Target, a WYL domain-containing protein from Lachnospiraceae: MRTLSIAEQRNSKLHSVAEARKKWEQAKYTQKIIRVKLLCKSSIKAKCEEYLNGEIVEEYEGGEFLYEMNVPENEHFWYGTILAFADQAIVIEPPDLVERICLNCNQTLKQYEEV

Starting minibinder, 94 residues: GLARLARQVDDLAIEILAILIEIRGDYDEADRYARESIEYLKDLIEEVKEEHDPDDPEVKAIVKLLRLGVRMNQEFLFELAMEERAERLRRARQ

The two are predicted to dock like this:
């Protein structure tokens, strides 16, 4: 990992530090956090640990598990990861996220129906 | 103590983001750095949880900061990928 000393040697790098600090402080302060609960098949356990930033809260016989995370509502990465899991994960909570996924899938289907 | 550790986490997260801003124009370098930073931050989360009481509110706060760092790097990767895809589509249509 490159050191901060490289950033301090140039004016453009000082601007980058100021911009980064602003983004970091804003992220700490202003994001609406939602709790997401997934019921997952065993096949995506390693992927949940690699790509998601939550925890397994319960495991069942057969290898299914419940996964919980607290995430900013508007972040794309966790949402896209859930979509990539397809039928291997089911959103249990919150209801608004279930509705959001259903709307997305319905709109996507409509595009292909006109192809 | 733990207050010092929290400040070190803040400084690290800011340094990583500053570097990403500087190297964003080189897709391969930015993508690699963000992915390496994510793994580094995840390793730090596990280290903190091993070396301290995970039920301590101050430890939980530090883990939360490290997880924020992970998520911000993941959002950077998402944005970077979208920008690269958009550029490739523009070239293909010309």
């Amino acid at each position: 990992m490159r050191t901060l000393s490289i950033a301090e040697q140039r004016n453009s790098k000082l601007h980058s530090v100021a911009e980064a600090r602003k983004k970091w402080e804003q992220a700490k302060y202003t994001q609406k956090i939602i709790r997401v609960k997934l019921l997952c098949k065993s096949s995506i356990k390693a992927k949940c640990e690699e790509y998601l930033n939550g925890e397994i809260v319960e495991e069942y016989e057969g290898g299914e598990f419940l996964y919980e995370m607290n995430v900013p509502e508007n972040e794309h990465f966790w949402y896209g990861t859930i979509l990539a899991f397809a039928d291997q994960a089911i959103v249990i909570e919150p209801p608004d996220l279930v509705e959001r996924i259903c709307l997305n899938c319905n709109q996507t289907l409509k595009q292909y129906e006109e192809v | 103590g733990l207050a010092r550790l929290a400040r070190q986490v803040d400084d690290l997260a800011i340094e990583i983001l500053a570097i990403l801003i500087e190297i964003r124009g080189d897709y391969d370098e930015a993508d690699r750095y963000a992915r390496e930073s994510i793994e580094y931050l995840k390793d730090l989360i596990e280290e903190v949880k091993e070396e301290h009481d995970p039920d301590d509110p101050e430890v939980k706060a530090i883990v939360k900061l490290l997880r924020l760092g992970v998520r911000m790097n993941q959002e950077f990767l998402f944005e970077l990928a979208m920008e690269e895809r958009a550029e490739r589509l523009r070239r293909a249509r010309q």

The site had two main parts. The binder's first and third helices flanked a target helix bearing A20, W24 and K28, while its second and third helices met a more polar patch around target N53, E55 and H76. All structures and binding outcomes were computational estimates, and none was measured. Each design was compared with the parent sequence, the best obtained up to that point.

## Design 1

D10→E and K42→R improved predicted binding, and both were carried forward. The longer glutamate kept its hydrogen bond to target W24 and salt bridge to K28, and now also packed against W24. Lysine had bonded only to the backbone of target E50, whereas arginine, with more hydrogen-bond donors, also reached the L52 backbone and N53. Either replacement could have contributed.

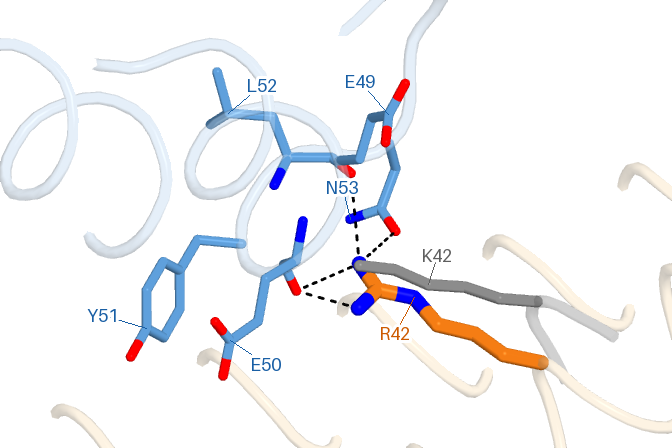
Binder K42→R beside target E49 to N53, with the old side chain gray, the new one orange and target residues blue. In every panel, a dashed line is a polar contact in that particular model; a bond that most other predictions lack is treated as absent in the text.

## Design 2

Under I19→F and M72→F, the modelled interface became weaker. F19 gave up isoleucine's packing on target R10 and only grazed N11. F72 met target K23, W24 and A27 just as methionine had, so the rigid ring found no new partners.

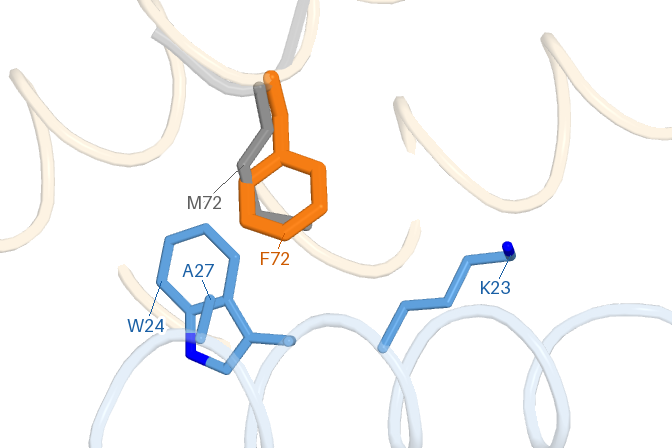
Binder M72→F beside target K23, W24 and A27.

## Design 3

The variant with E15→L and R42→A was predicted to bind less avidly than the parent sequence. L15 gained packing on target A7 and N11, but alanine could make none of arginine's hydrogen bonds. Binder Q74 also lost its bonds to target Y51 and N53, suggesting that R42 helped organize this polar patch.

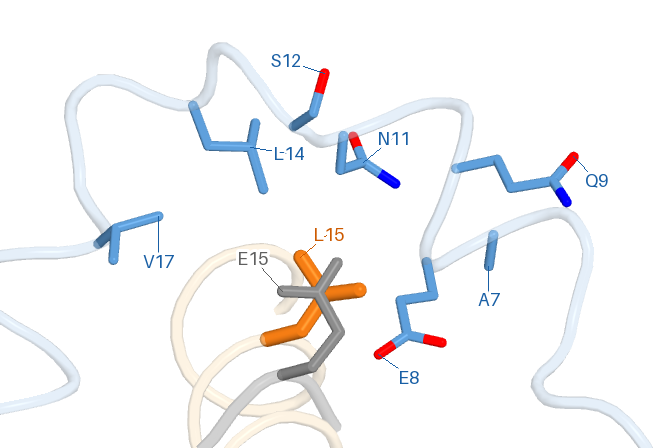
Binder E15→L near target A7, N11 and S12.

## Design 4

I21→M with L68→Q brought a predicted gain in affinity and gave the new parent sequence. Flexible methionine extended the packing on target E19 and A20 to K23. Glutamine retained leucine's contacts with target W24 and K28, while its amide allowed a hydrogen bond to the W24 backbone, plausibly an advantage.

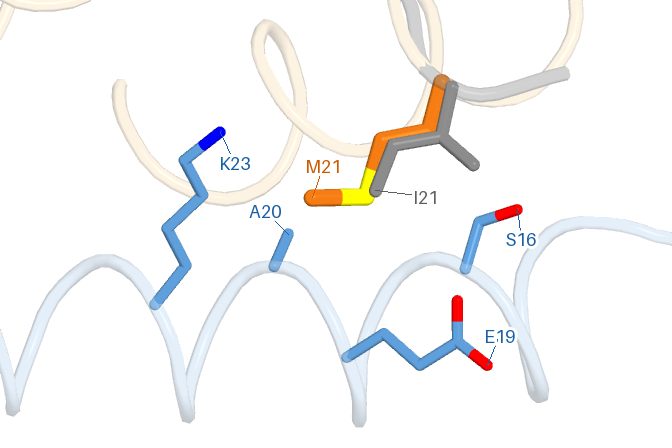
Binder I21→M beside target S16, E19, A20 and K23.

## Design 5

Relative to the parent sequence, L17→K and R67→V made a poorer predicted binder. Valine rested on target N53 but could not reproduce arginine's salt bridge to E55. Lysine packed on target A20, placing a charge by the largely nonpolar surface that leucine had lightly touched.

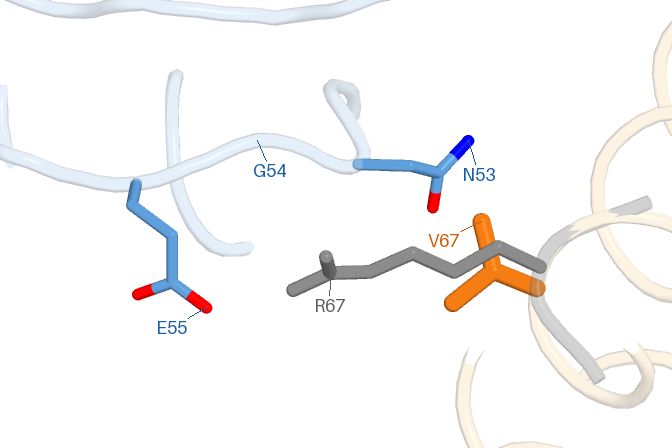
Binder R67→V beside target N53, G54 and E55.

## Design 6

For M21→I, Q74→I and F78→E, the computed verdict was a large loss. No reliable binding pose emerged, so new contacts could not be read. I21 had been accommodated earlier, which cast more suspicion on removing the hydrogen bonds from binder Q74 to target Y51 and N53, or the ring that lay against target H76.

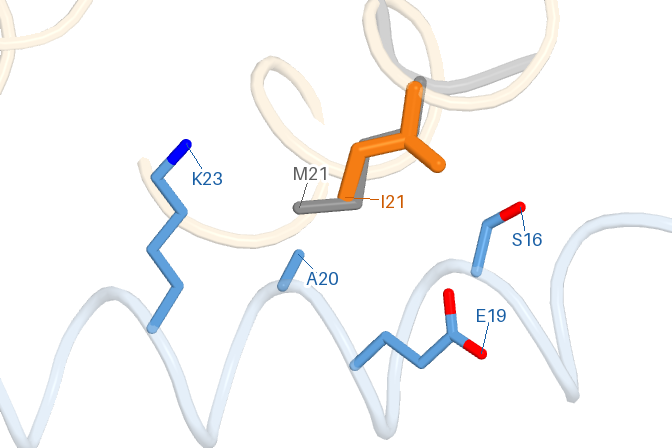
Binder M21→I, overlaid on the earlier design's pose, beside target S16, E19, A20 and K23.

## Design 7

With I19→E and E75→Q, predicted binding worsened sharply. E19 gained a salt bridge to target K13. Binder E75 had bonded to target H76 and the H76 and F77 backbones, but glutamine kept only the F77 bond, and binder R71 lost its salt bridge to target E75. That network apparently mattered more than the repulsion between the two glutamates.

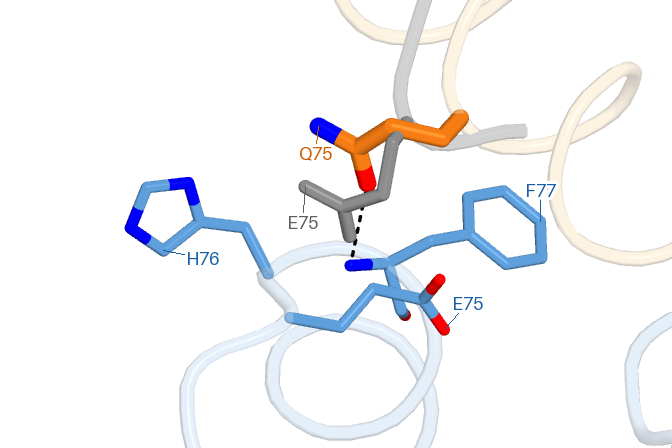
Binder E75→Q beside target E75, H76 and F77.

## Design 8

Under L65→E, Q68→E and E75→Q, the predicted interface became far weaker. The binder could not be placed with confidence, leaving the cause unresolved. The replacements had added two acids by target W24 while also altering the residue bonded to target H76.

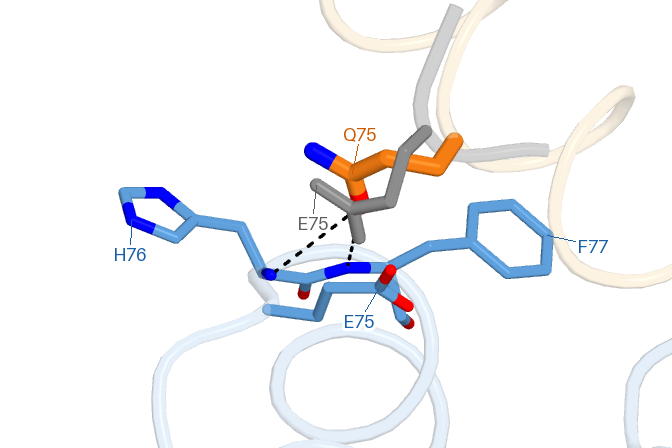
Binder E75→Q with target E75, H76 and F77.

## Design 9

The variant carrying E10→F and Q68→G was expected to bind much less avidly. Phenylalanine packed on target W24 but offered neither a hydrogen bond to it nor a charge for K28. Glycine, which also tends to destabilize helices, lost nearly all of glutamine's contact with those two residues.

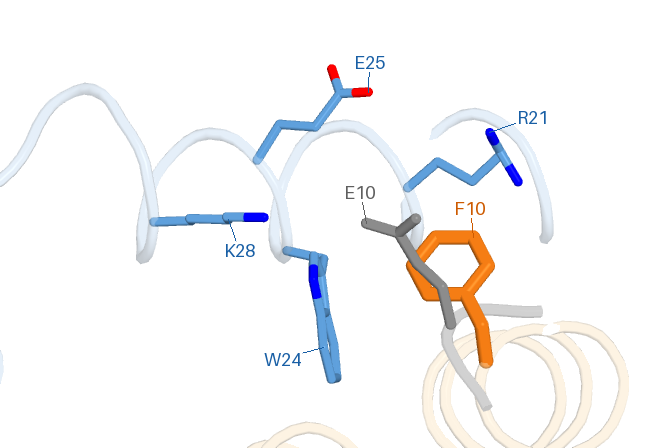
Binder E10→F beside target R21, W24, E25 and K28.

## Design 10

E22→G, R67→K and R71→Y led to a predicted drop in affinity. Glycine forfeited hydrogen bonds to target S16 and the K13 backbone. K67 bonded to the target N53 backbone and Y71 spread over target N70 to P72, but the arginines' salt bridges to target E55 and E75 were gone. The new contacts seemingly did not compensate.

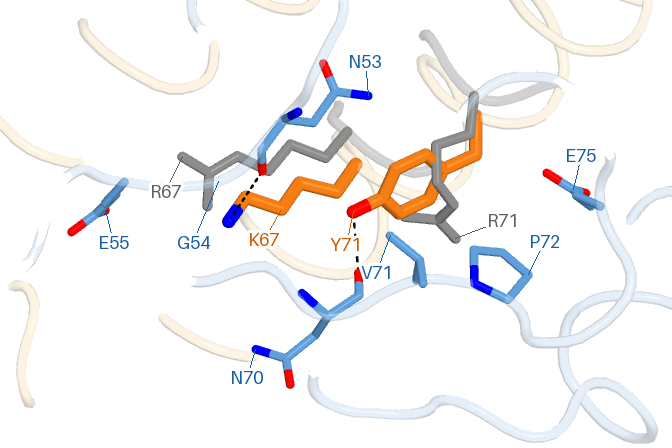
Binder R71→Y and R67→K near target N53 to E55, N70 to P72, and E75.

## Design 11

I14→V, F78→Y and R85→Y made a better predicted binder, which became the parent sequence. The smaller valine still packed on target A20, R21 and W24, and Y78 lay against target H76 as phenylalanine had. Neither residue at position 85 touched the target consistently. Apart from slight additional packing elsewhere, the contacts did not explain the gain.

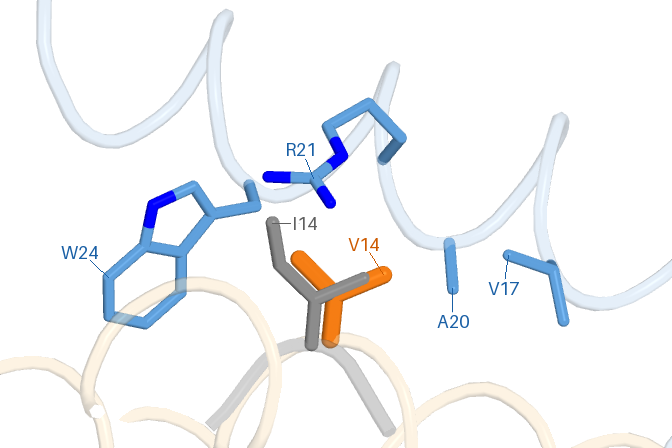
Binder I14→V beside target V17, A20, R21 and W24.

## Design 12

V14→A with Q68→E was computed to lose substantial affinity. Alanine reached target R21 but no longer A20 or W24, suggesting that it was too small. E68 formed a salt bridge to target K28 in place of glutamine's backbone bond and packing, while binder E10 lost its hold on both W24 and K28.

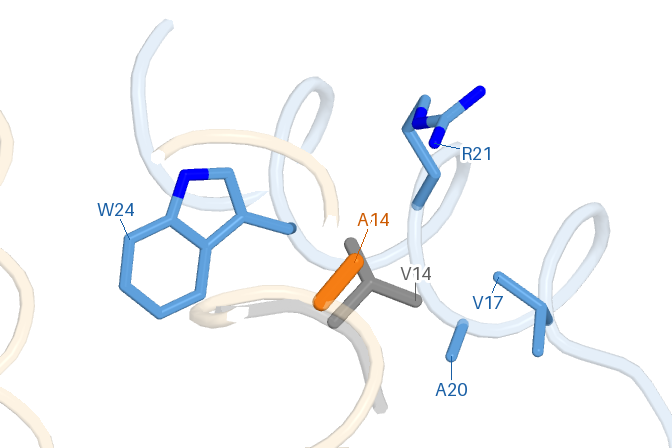
Binder V14→A beside target V17, A20, R21 and W24.

## Design 13

When I19→F and Q68→E were combined, predicted binding worsened. F19 packed on target R10, as isoleucine had. E68 retained only packing on target W24, losing contact with A27 and K28. A charged carboxylate cannot donate a hydrogen bond, which may explain why the bond to the W24 backbone also disappeared.

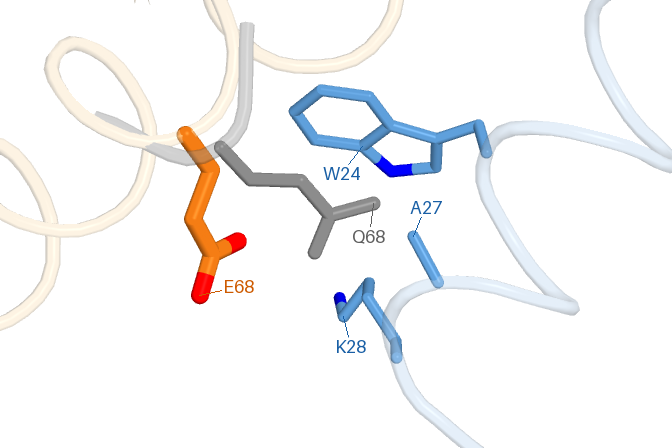
Binder Q68→E beside target W24, A27 and K28.

## Design 14

Under E15→S and Q74→Y, the modelled interface weakened greatly. The short serine lost packing on target A7 and a hydrogen bond to S12. Tyrosine packed on target Y51 and F77 and bonded to the E50 backbone, but glutamine's bonds to Y51 and N53 were lost. Binder R42 also released N53, so the ring may have crowded the patch.

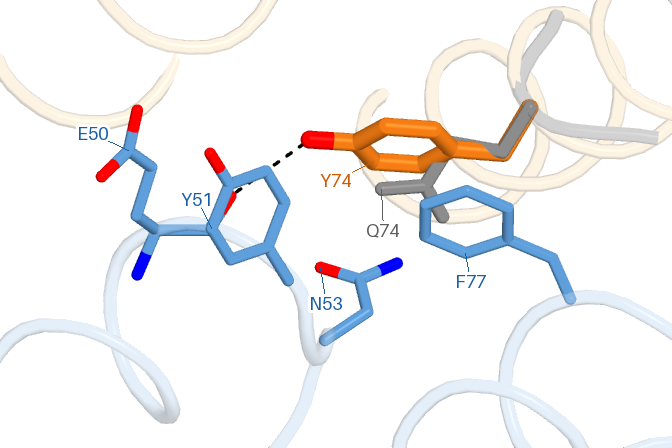
Binder Q74→Y beside target E50, Y51, N53 and F77.

## Design 15

The variant with L17→Q and Q68→N was predicted to bind less well. Q17 only brushed target A20, abandoning leucine's packing on W24. Asparagine preserved the amide and still touched W24, but was apparently too short to bond to its backbone or reach target A27 and K28.

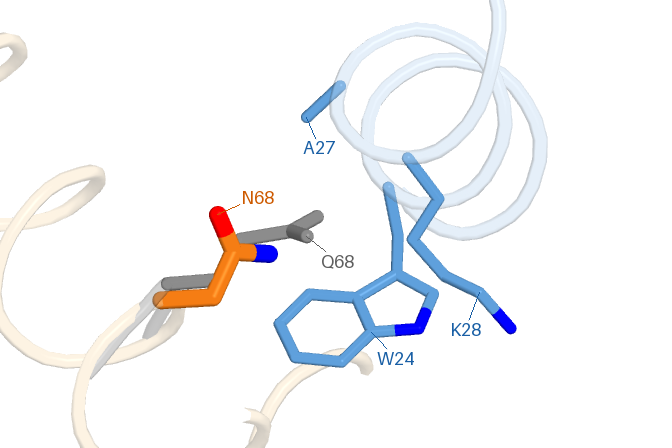
Binder Q68→N beside target W24, A27 and K28.

## Design 16

Q68→E together with E75→Q produced a large predicted loss. E68 again merely packed on target W24. Q75 touched target E75 but made none of the former hydrogen bonds to H76 and F77, so both parts of the site had lost polar anchors.

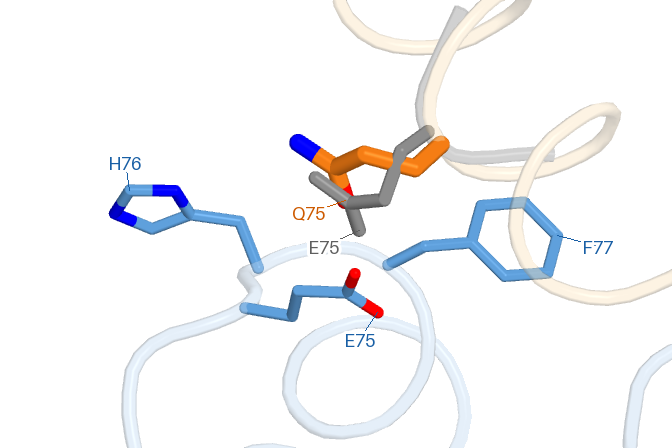
Binder E75→Q next to target E75, H76 and F77.

## The final design

Design 11 was the best overall and was predicted to bind far better than the start, with a confidently modelled interface. It carried D10→E, I14→V, I21→M, K42→R, L68→Q, F78→Y and R85→Y.

Final sequence: GLARLARQVEDLAVEILAILMEIRGDYDEADRYARESIEYLRDLIEEVKEEHDPDDPEVKAIVKLLRQGVRMNQEFLYELAMEEYAERLRRARQ

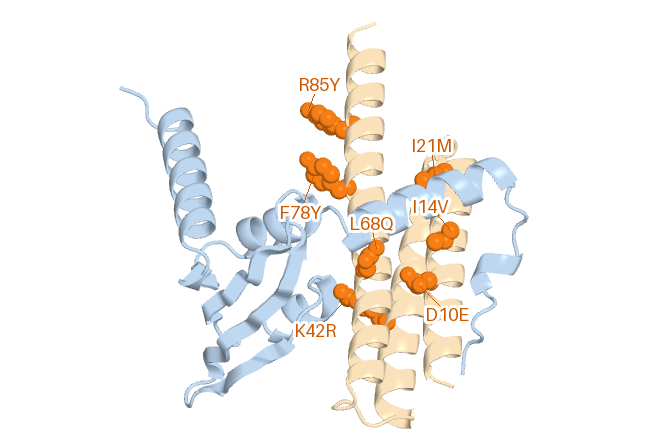
The final complex, with the target pale blue, the binder pale orange and side chains that differ from the start as orange spheres.

Because replacements always came in groups, preferences at single positions remained inferences. Along the target's W24 helix, the predictions favored nonpolar side chains at binder V14, L17, M21 and M72, bordered by E10 to engage target W24 and K28 and by Q68 to reach the W24 backbone. At the polar patch, they favored binder R42 and Q74 for hydrogen bonds around target N53, R67 and R71 to pair with target E55 and E75, binder E75 to bond with target H76 and F77, and an aromatic ring at binder position 78.

The predictions argued against an acid or a shorter side chain at binder position 68, glutamine at 75, alanine at 14 or 42, and polar residues at 17. They also disfavored trading hydrogen bonds or salt bridges for aromatic bulk at binder positions 10, 71 and 74.